# Mutations in a minibinder against a bulb-type lectin domain

The target was a bulb-type lectin domain-containing protein from Clupeocephala.

Target sequence: MSKNYLSKNDELRKGDYLMSNNGNFKAIFQEDGNFVLYGWSPLWASDTCGSDAVRVCMQADCNLVMYNGQSEARWHSNSAKGACNMCRLTLTNDGKLLVDKESEKIWNSDESEGRK

Starting binder sequence: NPVSRAELRRLKRRARRIMPALPESKLSNALNFEEARRAWLRLAGRSKSPRLRAHYGRNAALMQRIADALRAQ

Co-folded model of the target and the binder:
Amino acid sequence: MSKNYLSKNDELRKGDYLMSNNGNFKAIFQEDGNFVLYGWSPLWASDTCGSDAVRVCMQADCNLVMYNGQSEARWHSNSAKGACNMCRLTLTNDGKLLVDKESEKIWNSDESEGRK
Amino acid sequence: NPVSRAELRRLKRRARRIMPALPESKLSNALNFEEARRAWLRLAGRSKSPRLRAHYGRNAALMQRIADALRAQ
């Protein structure tokens, strides 16, 4: 069953995806290394095609980070906060990726492509 | 006609692989593929990588091929 969220310390591996609860949006960490948000057409991409990244992690510091097999960062949302207990990544029914800290929006795909 | 019904079906399958949330209901209207073409070009326009711009551009070209084929029916 596909989830619309990624809890803190959870990760996506290549081929894994989030699906919005209404079924209209999909965010997939593709085999080519790109992390892409699709409505019925593409809405956002991390532009990491061809990187050696192998996982996308929703970290407890509220940063969303892609790592390679040696745990070297290749991309991040630049949303790190200090200690944080209730961060998660959500794919919304209106086609946004959001990082929330206790329901406060701290990053979204509409306003940012992330950083390499 | 340069594109058969069978070839159009194959092009539509390729489009569904690169747009995995593309619903069946959008596959018969050329205007939807024109919109998808613009979406791929928007991603290309934001990318600083020539390789990624070319990749997104190839996806946009596929959308245009499908749109053209649908109009020719």
């Amino acid at each position: 069953m596909s989830k619309n969220y990624l809890s803190k310390n959870d990760e996506l591996r290549k081929g894994d995806y989030l699906m919005s609860n209404n079924g209209n949006f999909k965010a997939i960490f593709q085999e080519d290394g790109n992390f892409v948000l699709y409505g019925w057409s593409p809405l956002w991409a991390s532009d990491t095609c061809g990187s050696d990244a192998v996982r996308v992690c929703m970290q407890a510091d509220c940063n969303l980070v892609m790592y390679n097999g040696q745990s070297e960062a290749r991309w991040h949302s630049n949303s790190a906060k200090g200690a944080c207990n209730m961060c998660r990544l959500t794919l919304t029914n209106d086609g946004k990726l959001l990082v929330d800290k206790e329901s406060e929006k701290i990053w979204n795909s509409d306003e940012s492509e992330g950083r390499k | 006609n340069p594109v058969s019904r069978a070839e159009l079906r194959r092009l539509k399958r390729r489009a569904r692989r690169i747009m995995p949330a593309l619903p069946e209901s959008k596959l018969s209207n050329a205007l939807n593929f024109e919109e998808a073409r613009r979406a791929w070009l928007r991603l290309a326009g934001r990318s600083k990588s020539p390789r990624l711009r070319a990749h997104y551009g190839r996806n946009a070209a596929l959308m245009q091929r499908i749109a053209d084929a649908l109009r020719a029916q």

Every structure and effect described here was computed, and none was confirmed by experiment.

## L52→N

In helix 3 of the starting binder, L52 lay against target D47 and C49. The L52→N mutant was predicted to be a better binder and became the parent. Asparagine kept both contacts and hydrogen-bonded to the backbone of each residue, which probably explained the gain, since a leucine side chain cannot do so. Binder R51 also reached target G50, while binder N32 eased away from target W40.

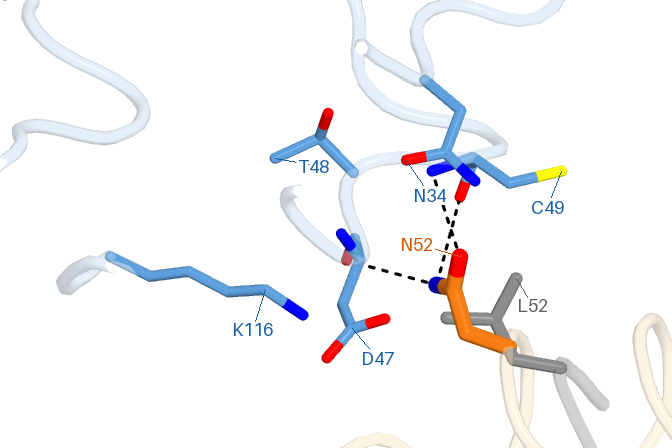
L52→N, with the old side chain in gray, the new one in orange and target N34, D47, T48, C49 and K116 in blue. These views use one predicted model apiece and draw its polar contacts as dashes; only those that persist from model to model count as bonds in the text.

## N32→Q

Binder N32, in helix 2, only grazed target W40. Changing it to glutamine sharply decreased predicted affinity. The longer amide rested on that tryptophan, but binder M19 lost contact with target P42, suggesting that the extra length disturbed the neighboring fit.

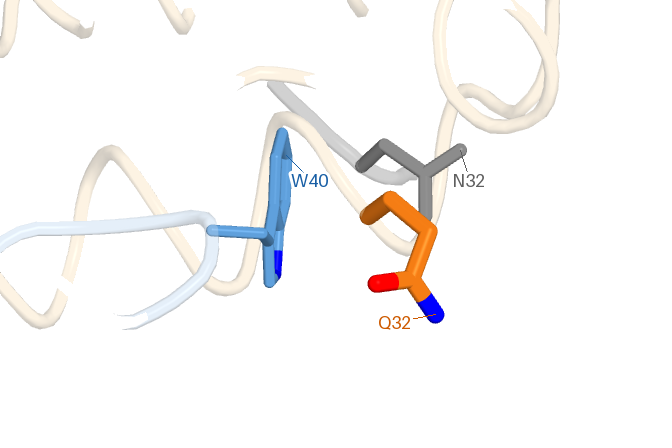
N32→Q beside target W40.

## K26→L

K26, in the loop between the binder's first two helices, leaned on target W40. For K26→L, the computed verdict was a loss. Leucine still touched the tryptophan, so lysine may have offered more than a hydrocarbon surface, perhaps a positive charge near the aromatic ring.

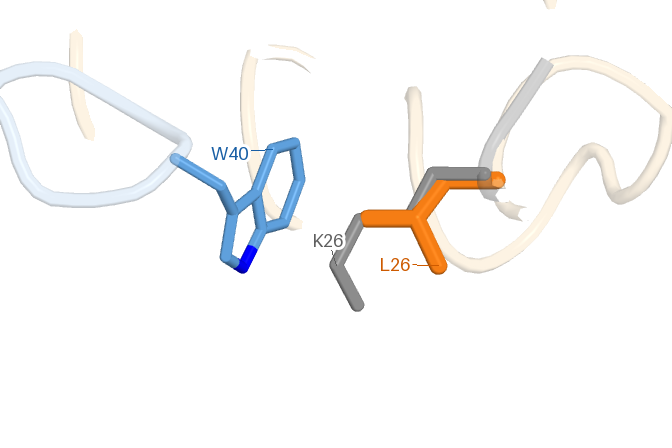
K26→L beside target W40.

## R51→V

Binder R51, in helix 3, contacted target G50. Prediction placed R51→V about level with the parent, and arginine was retained. Valine merely brushed target C49, implying that the contact with G50 contributed little.

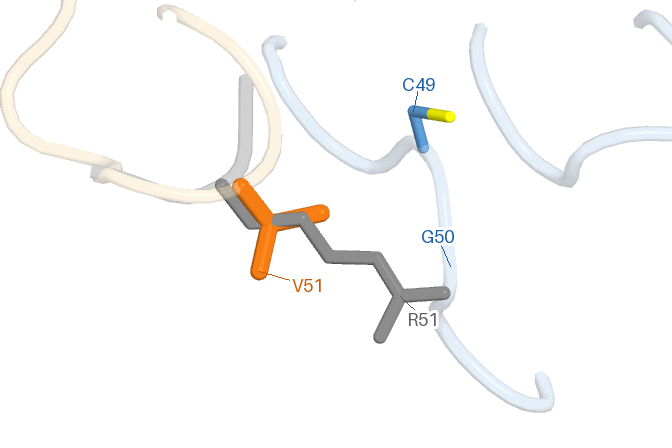
R51→V with target C49 and G50.

## N52→H

Binder N52 hydrogen-bonded to the backbone of target D47 and C49. Histidine in its place seemed inconsequential for predicted binding and was not adopted. It preserved those bonds and the packing, although binder R51 left target G50. The polar ring could apparently do the work of the amide.

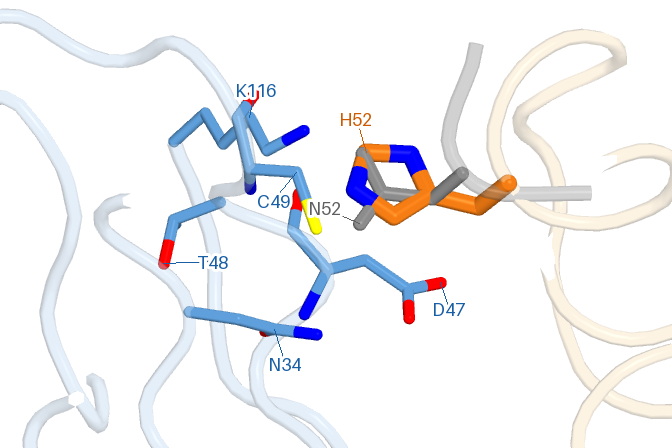
N52→H near target D47, T48 and C49.

## L43→A

Binder L43, in helix 2, sat against target P42 and W44. The L43→A mutant was predicted to be a far worse binder than the parent. No reliable arrangement of the complex emerged, but a methyl group was probably too small to cover these two rings.

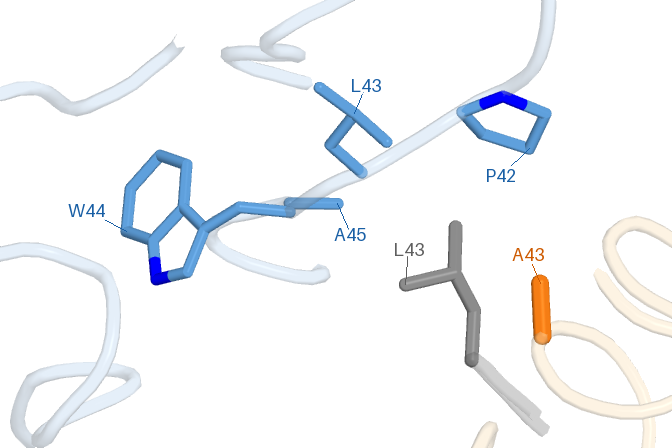
Binder L43→A with target P42, L43, W44 and A45.

## L43→G

Glycine at the same binder position removed the side chain facing target P42 and W44 altogether. The change greatly decreased predicted affinity, and again the binder could not be placed with confidence. Lost hydrophobic packing was the likely cause, possibly compounded by glycine's tendency to loosen helices.

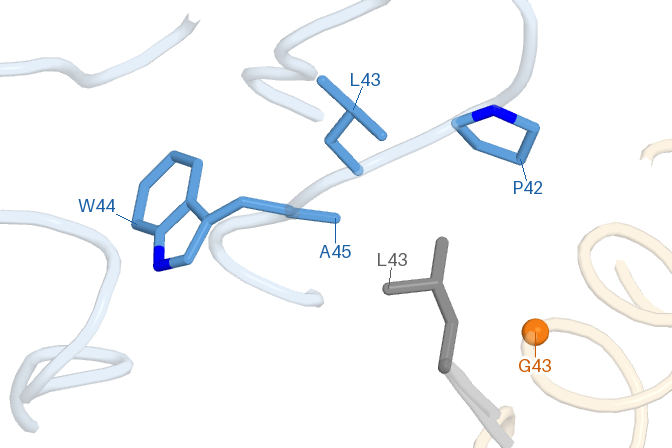
Binder L43→G with target P42, L43, W44 and A45.

## N52→Q

N52→Q lengthened by one methylene the binder side chain that bonded to the backbone of target D47 and C49. The computed verdict was a large loss. Glutamine touched both residues but bonded to neither, and binder R51 lost target G50. Since histidine had tolerated that last change, the missing hydrogen bonds were the likelier cause.

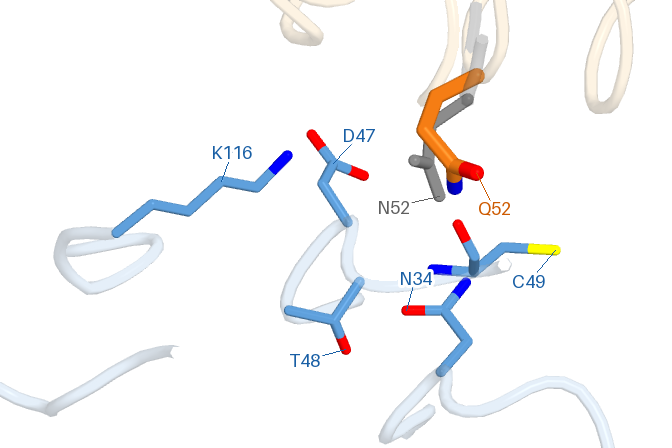
N52→Q near target D47, T48 and C49.

## Y56→R

Binder Y56, in helix 3, hydrogen-bonded to target N34 and D47. Prediction placed Y56→R far below the parent, with a complex too uncertain to yield contacts. Although arginine can donate hydrogen bonds, its flexible, charged chain may have been a poor substitute for a flat ring.

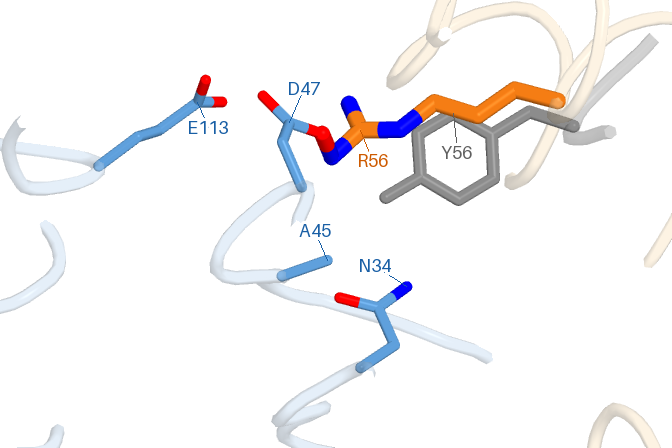
Y56→R with target N34, A45, D47 and E113.

## K26→E

K26→E reversed the charge of the binder lysine resting on target W40. It appeared strongly unfavorable to predicted binding. Glutamate still touched the ring, but binder P23, N32 and F33 moved onto it as E35 withdrew. Binder R51 also lost target G50, and N52 its bond to target C49. As with leucine, removing the positive charge may have hurt, and a negative one would suit an electron-rich ring still less.

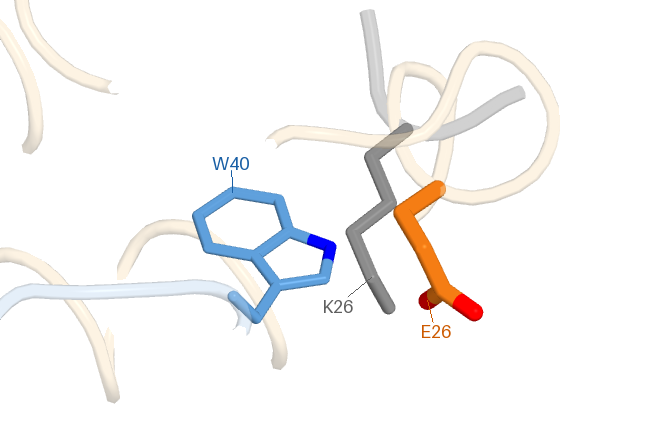
K26→E beside target W40.

## S47→R

S47, in the binder loop before helix 3, hydrogen-bonded to target D47. The S47→R mutant was predicted to bind less well than the parent. Despite its complementary charge, arginine found no consistent partner on the target, perhaps because it was too long to reproduce serine's close bond.

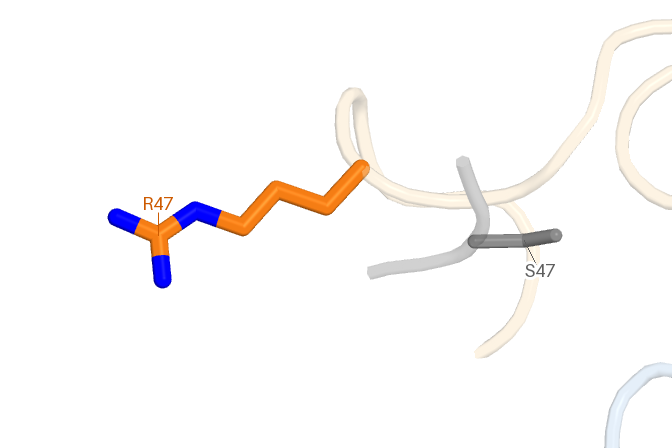
S47→R, with the parent laid onto the mutant's pose and no target residue near enough to draw.

## S47→Y

Tyrosine kept a hydroxyl at the binder position where serine bonded to target D47, but set it beyond a ring. The change greatly decreased predicted affinity. Tyrosine bonded to the backbone of target A45 and touched A45, D47 and E113. The backbone of binder S49 bonded to target D47, and binder P23 and N32 met target W40. These added contacts did not explain the loss, though both replacements suggested a need for a small residue.

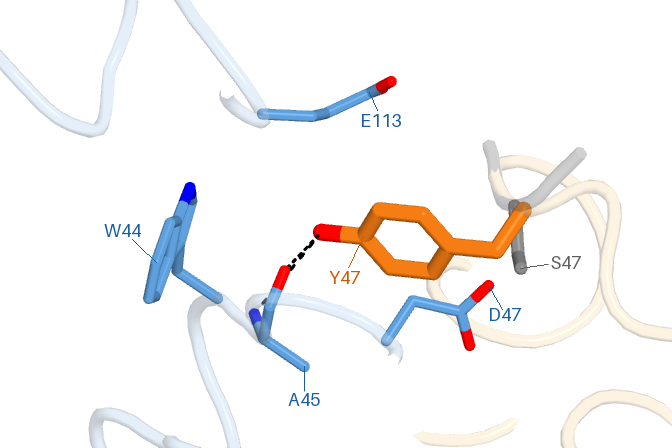
S47→Y with target W44, A45, D47 and E113.

## H55→Y

Binder H55, in helix 3, lay against target C49. For H55→Y, the computed verdict was a loss. Tyrosine only skimmed target D32 and C49, so the larger ring may have fitted less closely. Binder N52 traded its bond to the backbone of target C49 for one to D47, and R51 lost target G50, while binder N32 and L43 gained target W40 and A45, respectively.

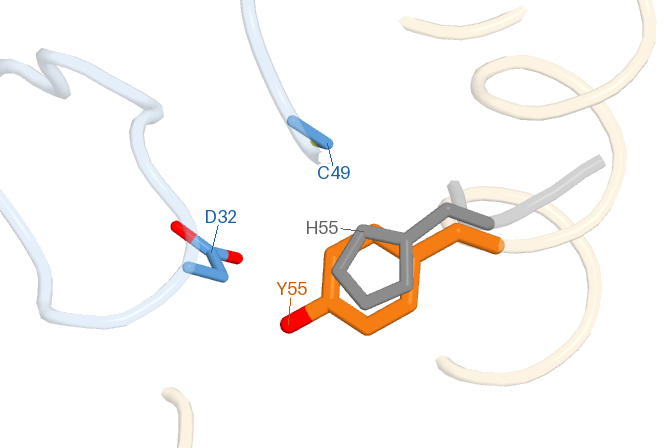
H55→Y with target D32 and C49.

## L43→I

L43→I moved the branch point of the binder side chain touching target P42 and W44. Prediction placed this mutant above the parent, and it was carried forward. Isoleucine kept both contacts. Binder N32 regained target W40, R51 lost target G50, and N52 exchanged its bond to the backbone of target C49 for one to D47. Similar shifts had accompanied H55→Y, so the gain more plausibly came from a better shape with the same hydrophobic bulk.

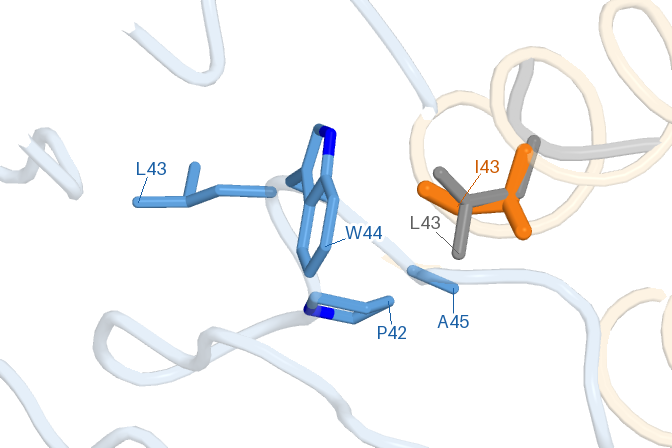
Binder L43→I with target P42, L43, W44 and A45.

## W40→Y

The binder's own W40, in helix 2, spanned target Y38 and P42. Tyrosine in its place appeared strongly unfavorable to predicted binding. It touched only P42. The lost contact with Y38 may have mattered in this parent, or the hydroxyl may have suited the nonpolar patch poorly.

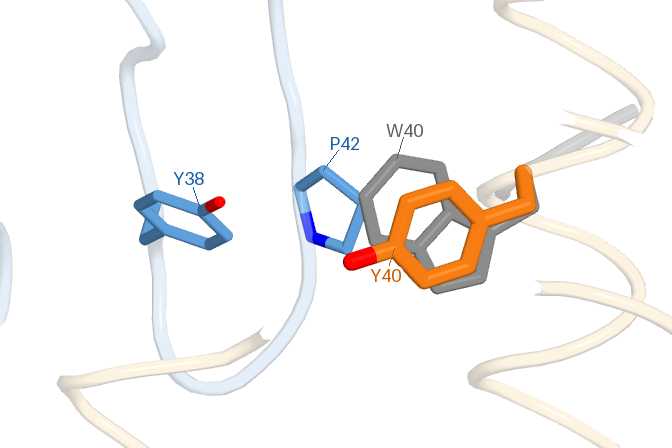
Binder W40→Y with target Y38 and P42.

## A21→M

A21, in the binder loop after helix 1, scarcely reached target G39 and W40. The A21→M mutant was predicted to be a better binder and became the parent. Methionine lay across target M19, N24, F25, K26 and G39, although binder I43 lost target P42. Its long, flexible side chain probably covered surface that alanine had left exposed.

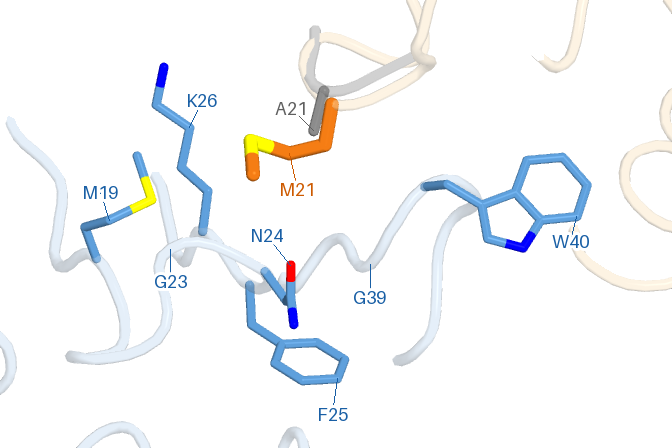
A21→M with target M19, G23, N24, F25, K26, G39 and W40.

## W40→I

Binder W40 still bridged target Y38 and P42 in the new parent. For W40→I, the computed verdict was neutral, and tryptophan stayed. Isoleucine touched only P42, which binder I43 also regained. Losing target Y38 therefore could not by itself explain the tyrosine result. A wholly nonpolar side chain may have fitted better, or binder M21 may have compensated; the differing parents left this unresolved.

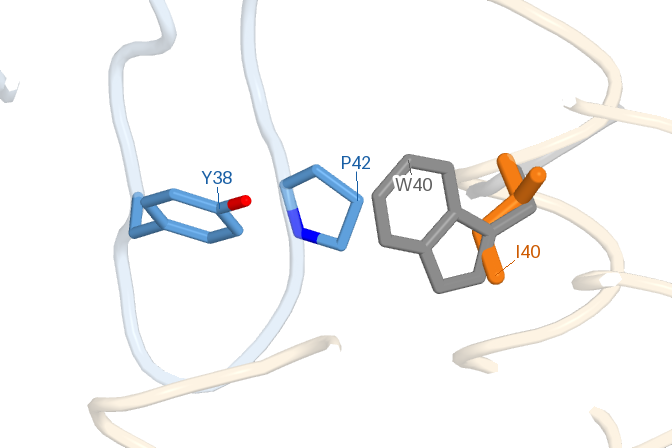
Binder W40→I with target Y38 and P42.

## Y56→F

Y56→F removed the hydroxyl from the binder tyrosine that bonded to target N34 and D47. Prediction placed it about level with the parent, and it was not kept. Phenylalanine lost both bonds and rested against target C49, while binder I43 regained target P42. Set beside Y56→R, this suggested that the ring mattered more than its hydrogen bonds.

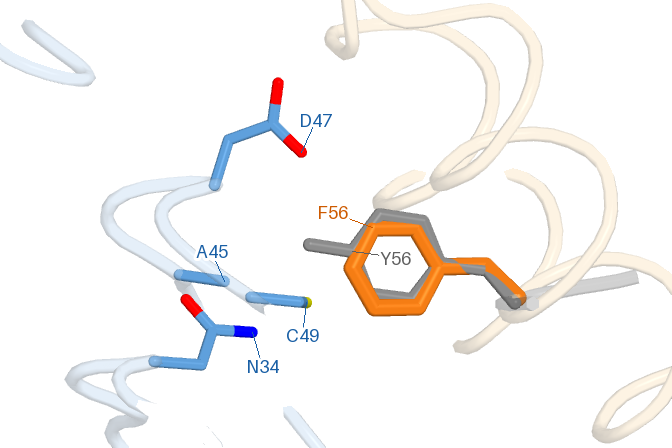
Y56→F with target N34, A45, D47 and C49.

## L52→N, L43→I and A21→M together

The best design carried these three mutations. It was predicted to bind far better than the starting binder, and its interface was modelled with confidence.

Final binder sequence: NPVSRAELRRLKRRARRIMPMLPESKLSNALNFEEARRAWLRIAGRSKSPRNRAHYGRNAALMQRIADALRAQ

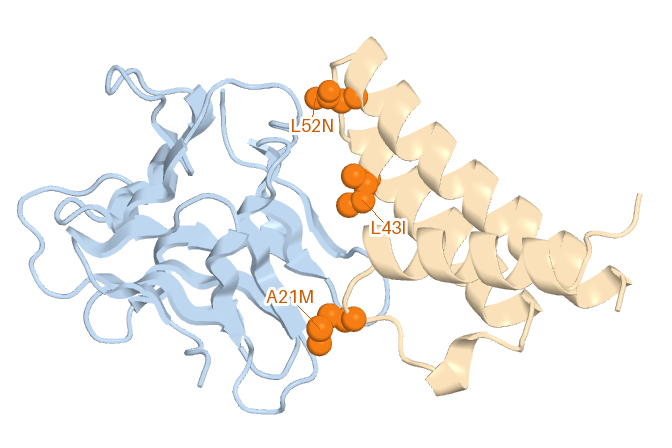
The final complex, with the target in pale blue, the binder in pale orange and the side chains of binder M21, I43 and N52 as orange spheres.

The predictions favored hydrophobic cover of the target from Y38 to W44, supplied by the binder's first loop and helix 2. Methionine at binder position 21 extended that cover toward target F25. Position 43 called for nonpolar bulk, with isoleucine best and alanine or glycine very costly. Position 40 accepted tryptophan or, alongside M21, isoleucine, whereas tyrosine fared badly. Around target W40, binder K26 was preferred to leucine or glutamate, and N32 to glutamine.

Near target D47 and C49, the predictions favored polar groups of suitable reach: serine at binder position 47, and asparagine or histidine at 52. Histidine was preferred to tyrosine at 55, and either tyrosine or phenylalanine served at 56. The changes to avoid here were large residues at 47, glutamine at 52 and arginine at 56, however promising their charge or extra contacts might look.